The target is a nitroreductase domain-containing protein from Aspergillus.

Target sequence: MHSITAYRRSVHGLAGTSKLSDERVQEIISKVLSFAPSSYNTQPVCISLALGEKHKELWSIILKEAEPVLTSINLGLWQKLGPMFQSHKAAYGSILFWEREMHKATGHIFGEWGDHTQGIYQILVWTALELGGVGANLQHMNAIPAIEATIKKFAGVPDDYKLKAHLNYGDEQAARPEKPMKLPIDETLTIL

Starting binder: DEEKELYKYVLRLIKNGQITSMEDFEFAIVVLIKYAEKNGGSKEKLSPYVEKLLDRYDKFINQ

Predicted structure:
């Protein structure tokens, strides 16, 4: 028997279509925001949706911002990543996970636990999409400050929000990639 | 500090040919860029490591 955890994979061959309706995706996200736990119920996670044409607009501004940044490092880097970003743009939707600015007085104490909460919300949303039959991938390039700033402006969120994750989703077009090799269980599990 | 150790780790993965997935490629790029920006370094000095990453990615794509 396999679990949804064993099934879930990063899928990069995503179509600009979604068998999950916009309403169903919104319902999934609303349930996660309403019921997923957070340390001391601080609720540090906020989510923005960019679906259909808004997803394409989002990736267009990311592409425009990323080109000079990546080219200044190495032209070959932009030449490789530009087409990959275009393929992300071809997906159906974007789910942006924010850490809201809650508290300068408490943020230091709970920052690590806020990151724990981000992981919980992200895996719950991703898993629910997989159960609904669509693929997803987590995009990491939003961590570059210039790209993050552009995304924040597009989304209209407060300036003190921090973008923690960007999940692309859509119908799968390609075979699922093989699971990466993992460390042996006896290296990662200790039974006392 | 943690960011410096992560940068060193990524460099070892690149040198050892251990970047074998799309996710690892993207992660490595982000780590290199953020470290350079934080330390005021020239992004051009990353170019040799980026070249190795690109070579590994090309091999991954063509498997």

Every structure here is modeled, so read each effect on binding as a prediction, not a measurement.

## M22I and E44H

What happens when the starting binder, our first template, takes the replacements M22I and E44H? They are predicted to be harmful. Binder Met22 rests against target Met84, while binder Glu44 has no lasting partner. The mutant cannot be placed reliably, so a poorer fit for branched isoleucine is only a guess.

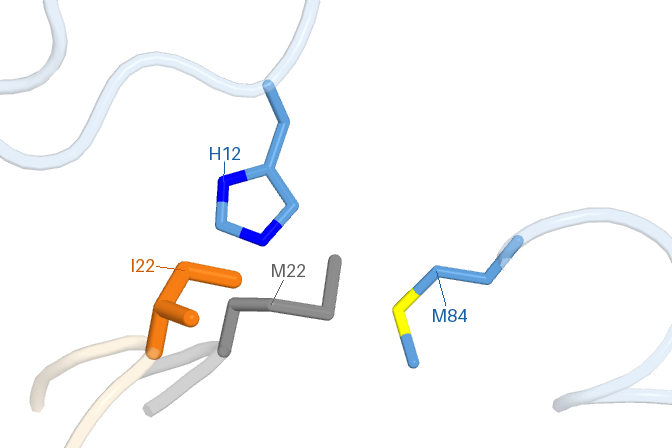
M22I beside target His12 and Met84, with the old side chain gray, the new one orange and target residues blue. In every panel, a dashed line is a polar contact in that particular model; the text counts only contacts that most of the models share.

## V30F and K43Y

Do the aromatic replacements V30F and K43Y make a difference? They are predicted to be harmless but no improvement, so the template stays. The binder shifts: position 30 trades target Met141 for His140 and Ala143, and position 43 keeps target Ile73 while adding Val69. Touching more residues need not mean fitting better.

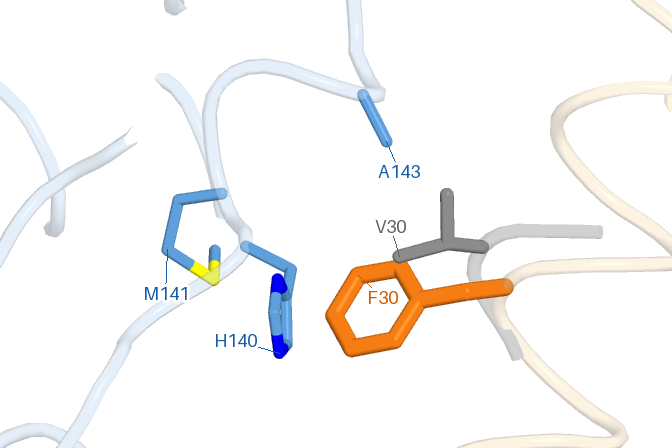
V30F near target His140, Met141 and Ala143.

## E26Q and I33E

How does the second helix respond to E26Q and I33E? This mutant is inferior by the score, and its placement is uncertain. In the template, Glu26 lies against target Met84, and Ile33 against target Ile73 and Ile144. A charge probably suits those two isoleucines poorly, though E26Q may share the blame.

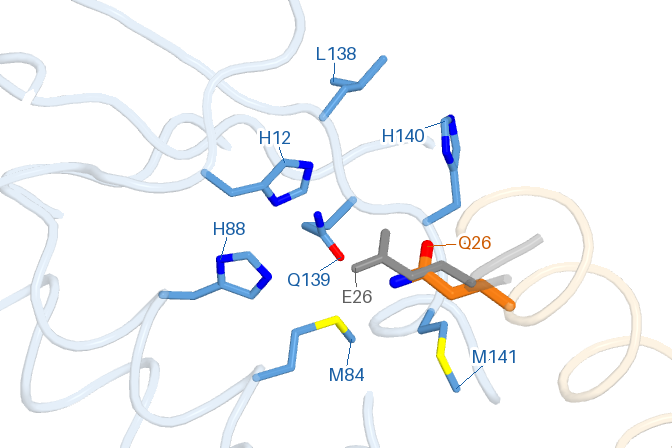
E26Q near target Met84, Gln139, His140 and Met141.

## L46F and E51M

What about L46F and E51M, on the third helix? The pair is expected to hurt. Binder Leu46 grazes target Ile73, and binder Glu51 donates no hydrogen but accepts one in a bond with target Asn74. Methionine is a poor substitute for that polar role, but no dependable arrangement emerges to show the cause.

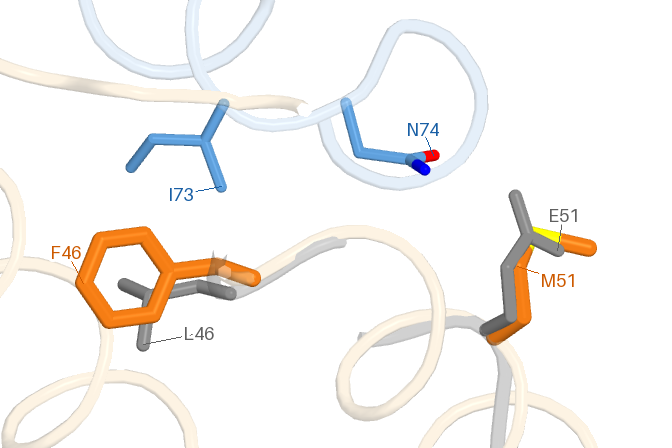
E51M and L46F beside target Ile73 and Asn74.

## E23G, K43L, L54T and Y57L

What follows from combining E23G, K43L, L54T and Y57L? The mutant is about level by the score, and the template stays. Binder Gly23 gives up a hydrogen bond to target Ser10, while Leu43 still meets target Ile73. Binder Thr54 only brushes target Lys80, and Leu57 loses contact. The contacts do not explain why these losses cost so little.

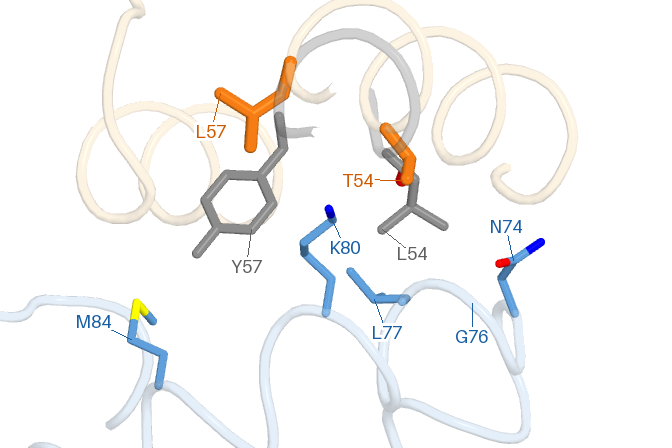
L54T and Y57L near target Gly76, Leu77 and Lys80.

## N16F and M22Y

How do the rings introduced by N16F and M22Y fare? They are predicted to be helpful, and this mutant becomes the template. Binder Tyr22 keeps methionine's contact with target Met84, reaches His12 and hydrogen-bonds to Gln139. Binder Glu26 also gains contact with target Gln139 and a hydrogen bond to His140. Position 16 stays off the interface, so tyrosine, offering both a ring and a hydroxyl, is the likelier contributor.

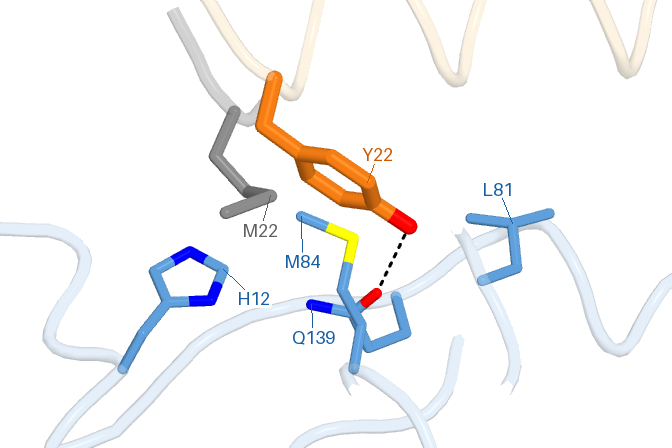
M22Y among target His12, Leu81, Met84 and Gln139.

## E23L, F25L, I29Q and E51H

Where do E23L, F25L, I29Q and E51H lead? The mutant is far inferior by the score and has no trustworthy placement. The template's Phe25 and Ile29 together cover target Leu77, Leu81 and Met141, while its Glu23 and Glu51 hydrogen-bond to target Ser10 and Asn74, respectively. A smaller leucine and a polar glutamine may cover that oily patch less well.

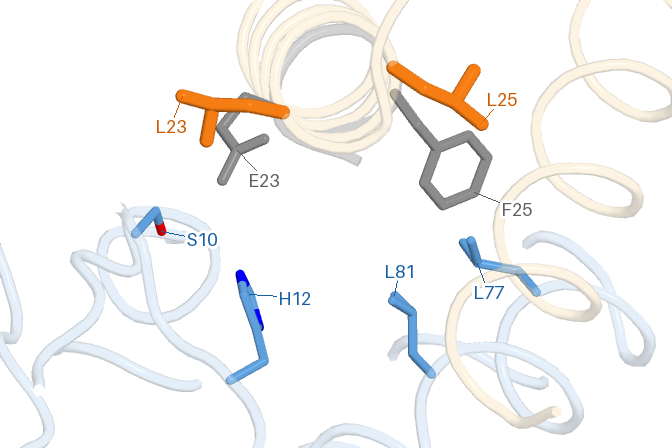
E23L and F25L, overlaid on the template's pose, near target Ser10, His12, Leu77 and Leu81.

## E51S and I61E

What if E51S removes one glutamate and I61E adds another? The result is superior by the score and becomes the template. Binder Ser51 preserves the hydrogen bond to target Asn74, which now also bonds to the backbone of binder Ser47. Where Ile61 merely skimmed target Lys80, Glu61 forms a salt bridge with it. Pairing opposite charges plausibly helps, but so might the compact serine.

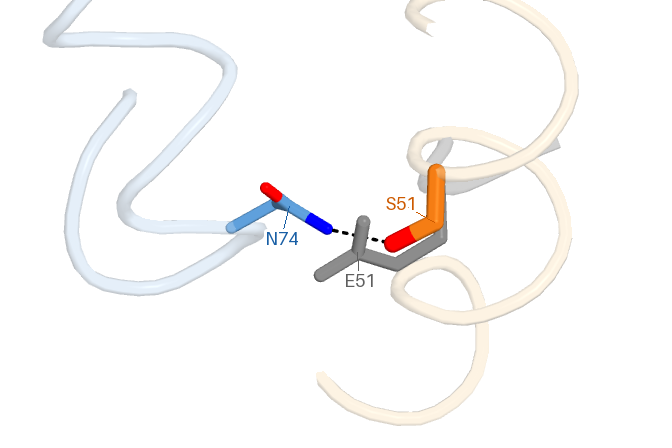
E51S beside target Asn74.

## Y9Q, E37Q, Y57F and F60W

Do Y9Q, E37Q, Y57F and F60W matter? Together they are expected to help, and all four enter the template. Binder Gln37 still lies against target Pro145, and Phe57 against target Lys80, while positions 9 and 60 remain without steady partners. These unchanged contacts leave the gain unexplained.

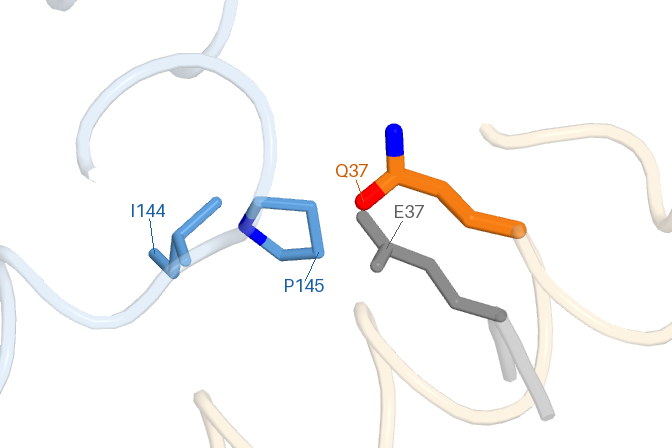
E37Q near target Ile144 and Pro145.

## K34I, S51Q, D58T and E61Q

How does the template take K34I, S51Q, D58T and E61Q? The set is predicted to be harmful. Binder Ile34 settles against target Ala143, which lysine only grazed, and Gln51 keeps the bond to target Asn74. At binder positions 58 and 61, however, salt bridges to target Lys80 become hydrogen bonds, suggesting that this lysine prefers charged partners.

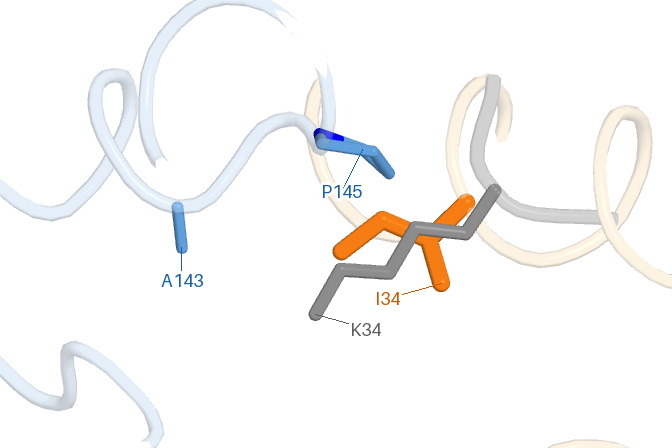
K34I beside target Ala143 and Pro145.

## Y22L, I29Y, V30N and F57H

What do Y22L, I29Y, V30N and F57H do together? They are expected to hurt badly, and the mutant's position is unresolved. Leucine cannot make binder Tyr22's hydrogen bond to target Gln139. Bulky tyrosine and polar asparagine may also disturb the fit of binder Ile29 and Val30 around target Met141, while histidine alters the ring facing target Lys80.

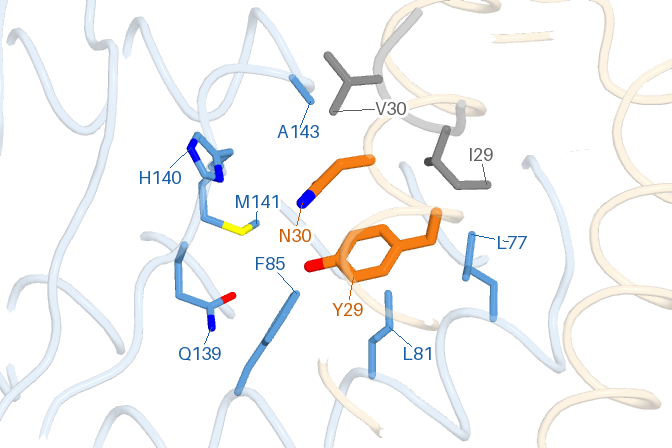
I29Y and V30N near target Leu77, Leu81 and Met141.

## S51D and L54F

What is the effect of S51D with L54F? It is predicted to be very harmful, with no reliable model of the complex. Binder Leu54 nestles against target Gly76, Leu77 and Lys80, where phenylalanine may be too bulky. Aspartate might instead upset binder Ser51's bond to target Asn74.

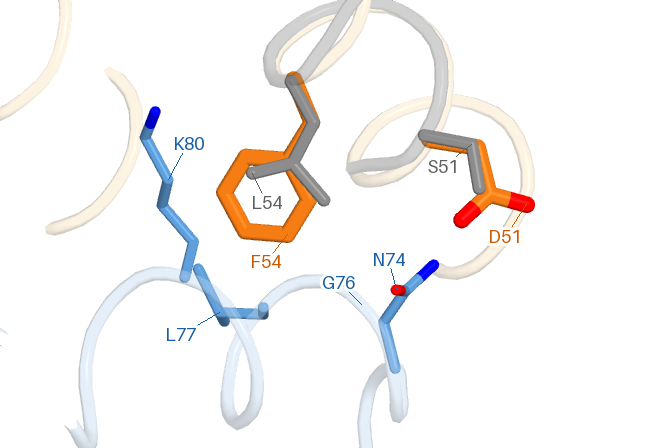
L54F and S51D, overlaid on the template's pose, near target Asn74, Gly76, Leu77 and Lys80.

## Y22D and E26R

How do the charge changes Y22D and E26R play out? By the score, the mutant is far inferior. Binder Asp22 still touches target Met84 but loses the bond to Gln139. Binder Arg26 bonds to target His88 and Gln139, abandoning glutamate's hydrogen bonds to the backbone of His140 and Met141. The new bonds apparently do not compensate for the old.

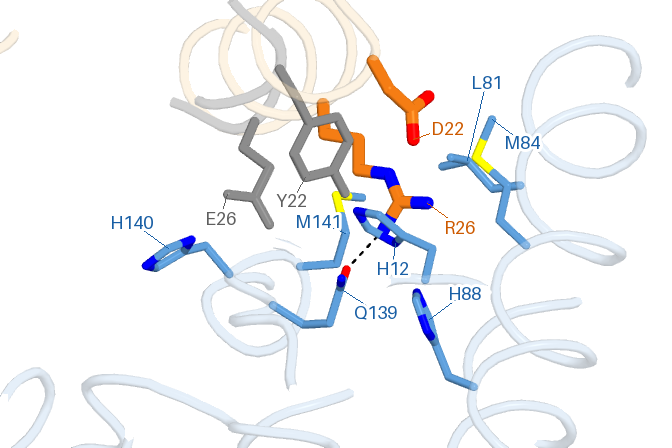
E26R and Y22D among target Met84, His88, Gln139, His140 and Met141.

## V31T and Y49N

Does anything come of V31T and Y49N? The pair is predicted to be helpful and joins the template. Neither position holds a steady target contact before or after, although binder Ser47 gains a hydrogen bond to the backbone of target Ile73. The benefit is presumably indirect, perhaps through how the helices sit.

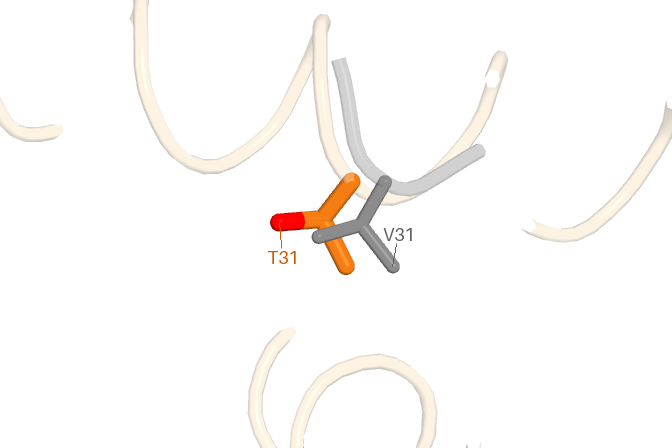
V31T, with no target residue close enough to draw.

## E23P and F57L

What should we expect from E23P and F57L? They are predicted to be strongly harmful. Binder Pro23 drops faint contacts with target Arg8 and Arg9, while Leu57 still meets target Lys80. Elsewhere, binder Tyr22 loses its bond to target Gln139, and Ile29 leaves target Leu77. Since an earlier mutant tolerates Gly23 and Leu57, proline distorting the second helix is a reasonable suspicion.

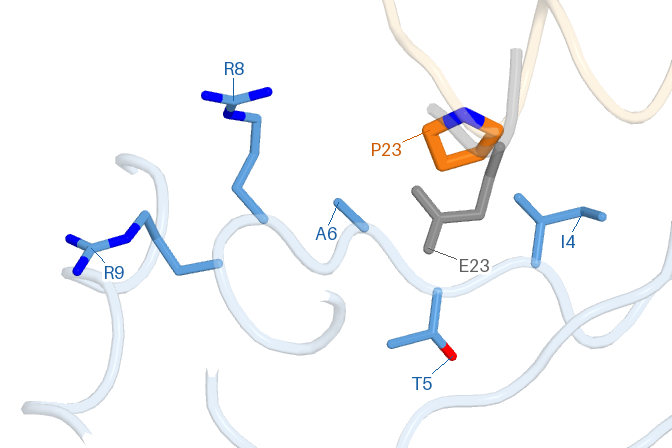
E23P near target Arg8 and Arg9.

## I33D and D58E

How does a mutant with I33D and D58E compare? It is far inferior by the score and cannot be positioned with confidence. D58E retains the charge that faces target Lys80, whereas I33D brings an acid to target Ile73 and Ile144. This echoes I33E and suggests a need for hydrophobic character, though neither acid is tested alone.

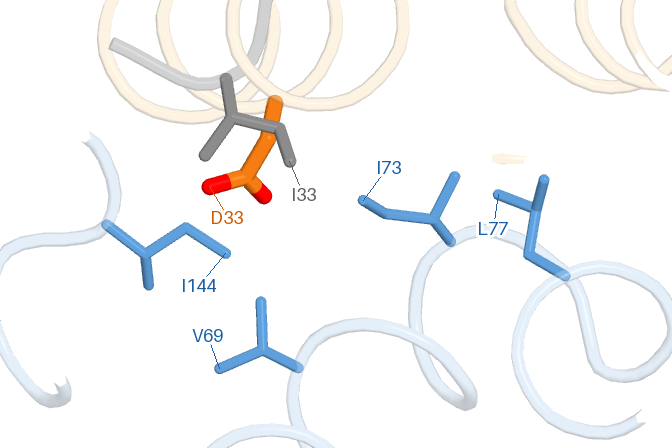
I33D among target Val69, Ile73, Leu77 and Ile144.

## S21A and E26D

What do S21A and E26D bring? They are expected to hurt greatly, leaving the binder's placement in doubt. Binder Ser21, in a loop, has no steady target partner, but Glu26 hydrogen-bonds to target His140 and to the backbone of His140 and Met141. Aspartate, one carbon shorter, may not reach, although losing serine could also unsettle the adjoining helix.

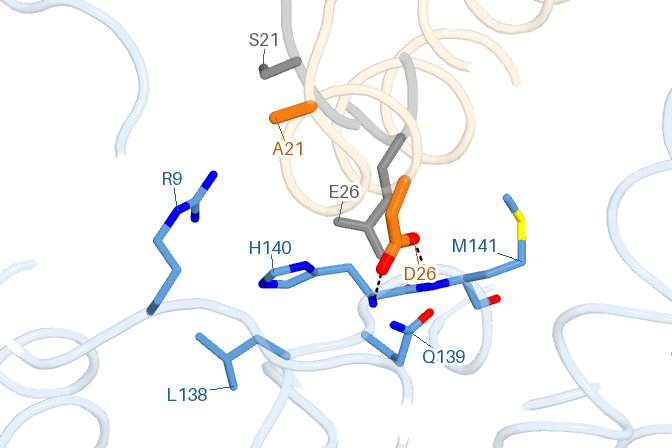
E26D and S21A near target Gln139, His140 and Met141.

## What the predictions favor

The best design is the template formed by adding V31T and Y49N, which also carries Y9Q, N16F, M22Y, E37Q, E51S, Y57F, F60W and I61E. It is far superior to the start by the score, and its interface is predicted with confidence.

Final binder: DEEKELYKQVLRLIKFGQITSYEDFEFAIVTLIKYAQKNGGSKEKLSPNVSKLLDRFDKWENQ

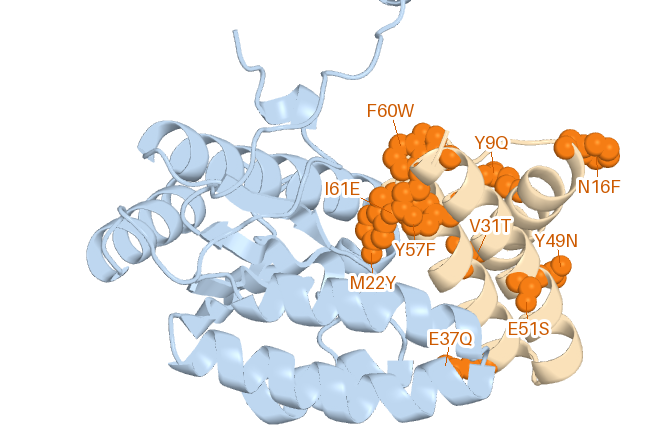
The final complex, with the target pale blue, the binder pale orange and side chains that differ from the start as orange spheres.

Because replacements always come in groups, preferences at single positions are inferences. On the binder's second helix, the predictions favor Tyr22, which contacts target Met84 and bonds to Gln139, and Glu26, an acid long enough to reach the backbone of target His140 and Met141. They favor aliphatic side chains at binder positions 29, 30 and 33, covering target Ile73, Leu77, Met141 and Ile144.

On the third helix, they favor small polar Ser47 and Ser51 beside target Asn74, and nonpolar Val50 and Leu54 over target Leu77. Target Lys80 is best met by binder Phe57 alongside it and the acids Asp58 and Glu61.

They disfavor binders that put an acid at 33, polar groups at 29, proline at 23 or a bulky ring at 54, as well as those that replace Tyr22 or Glu26 or neutralize the acids facing target Lys80.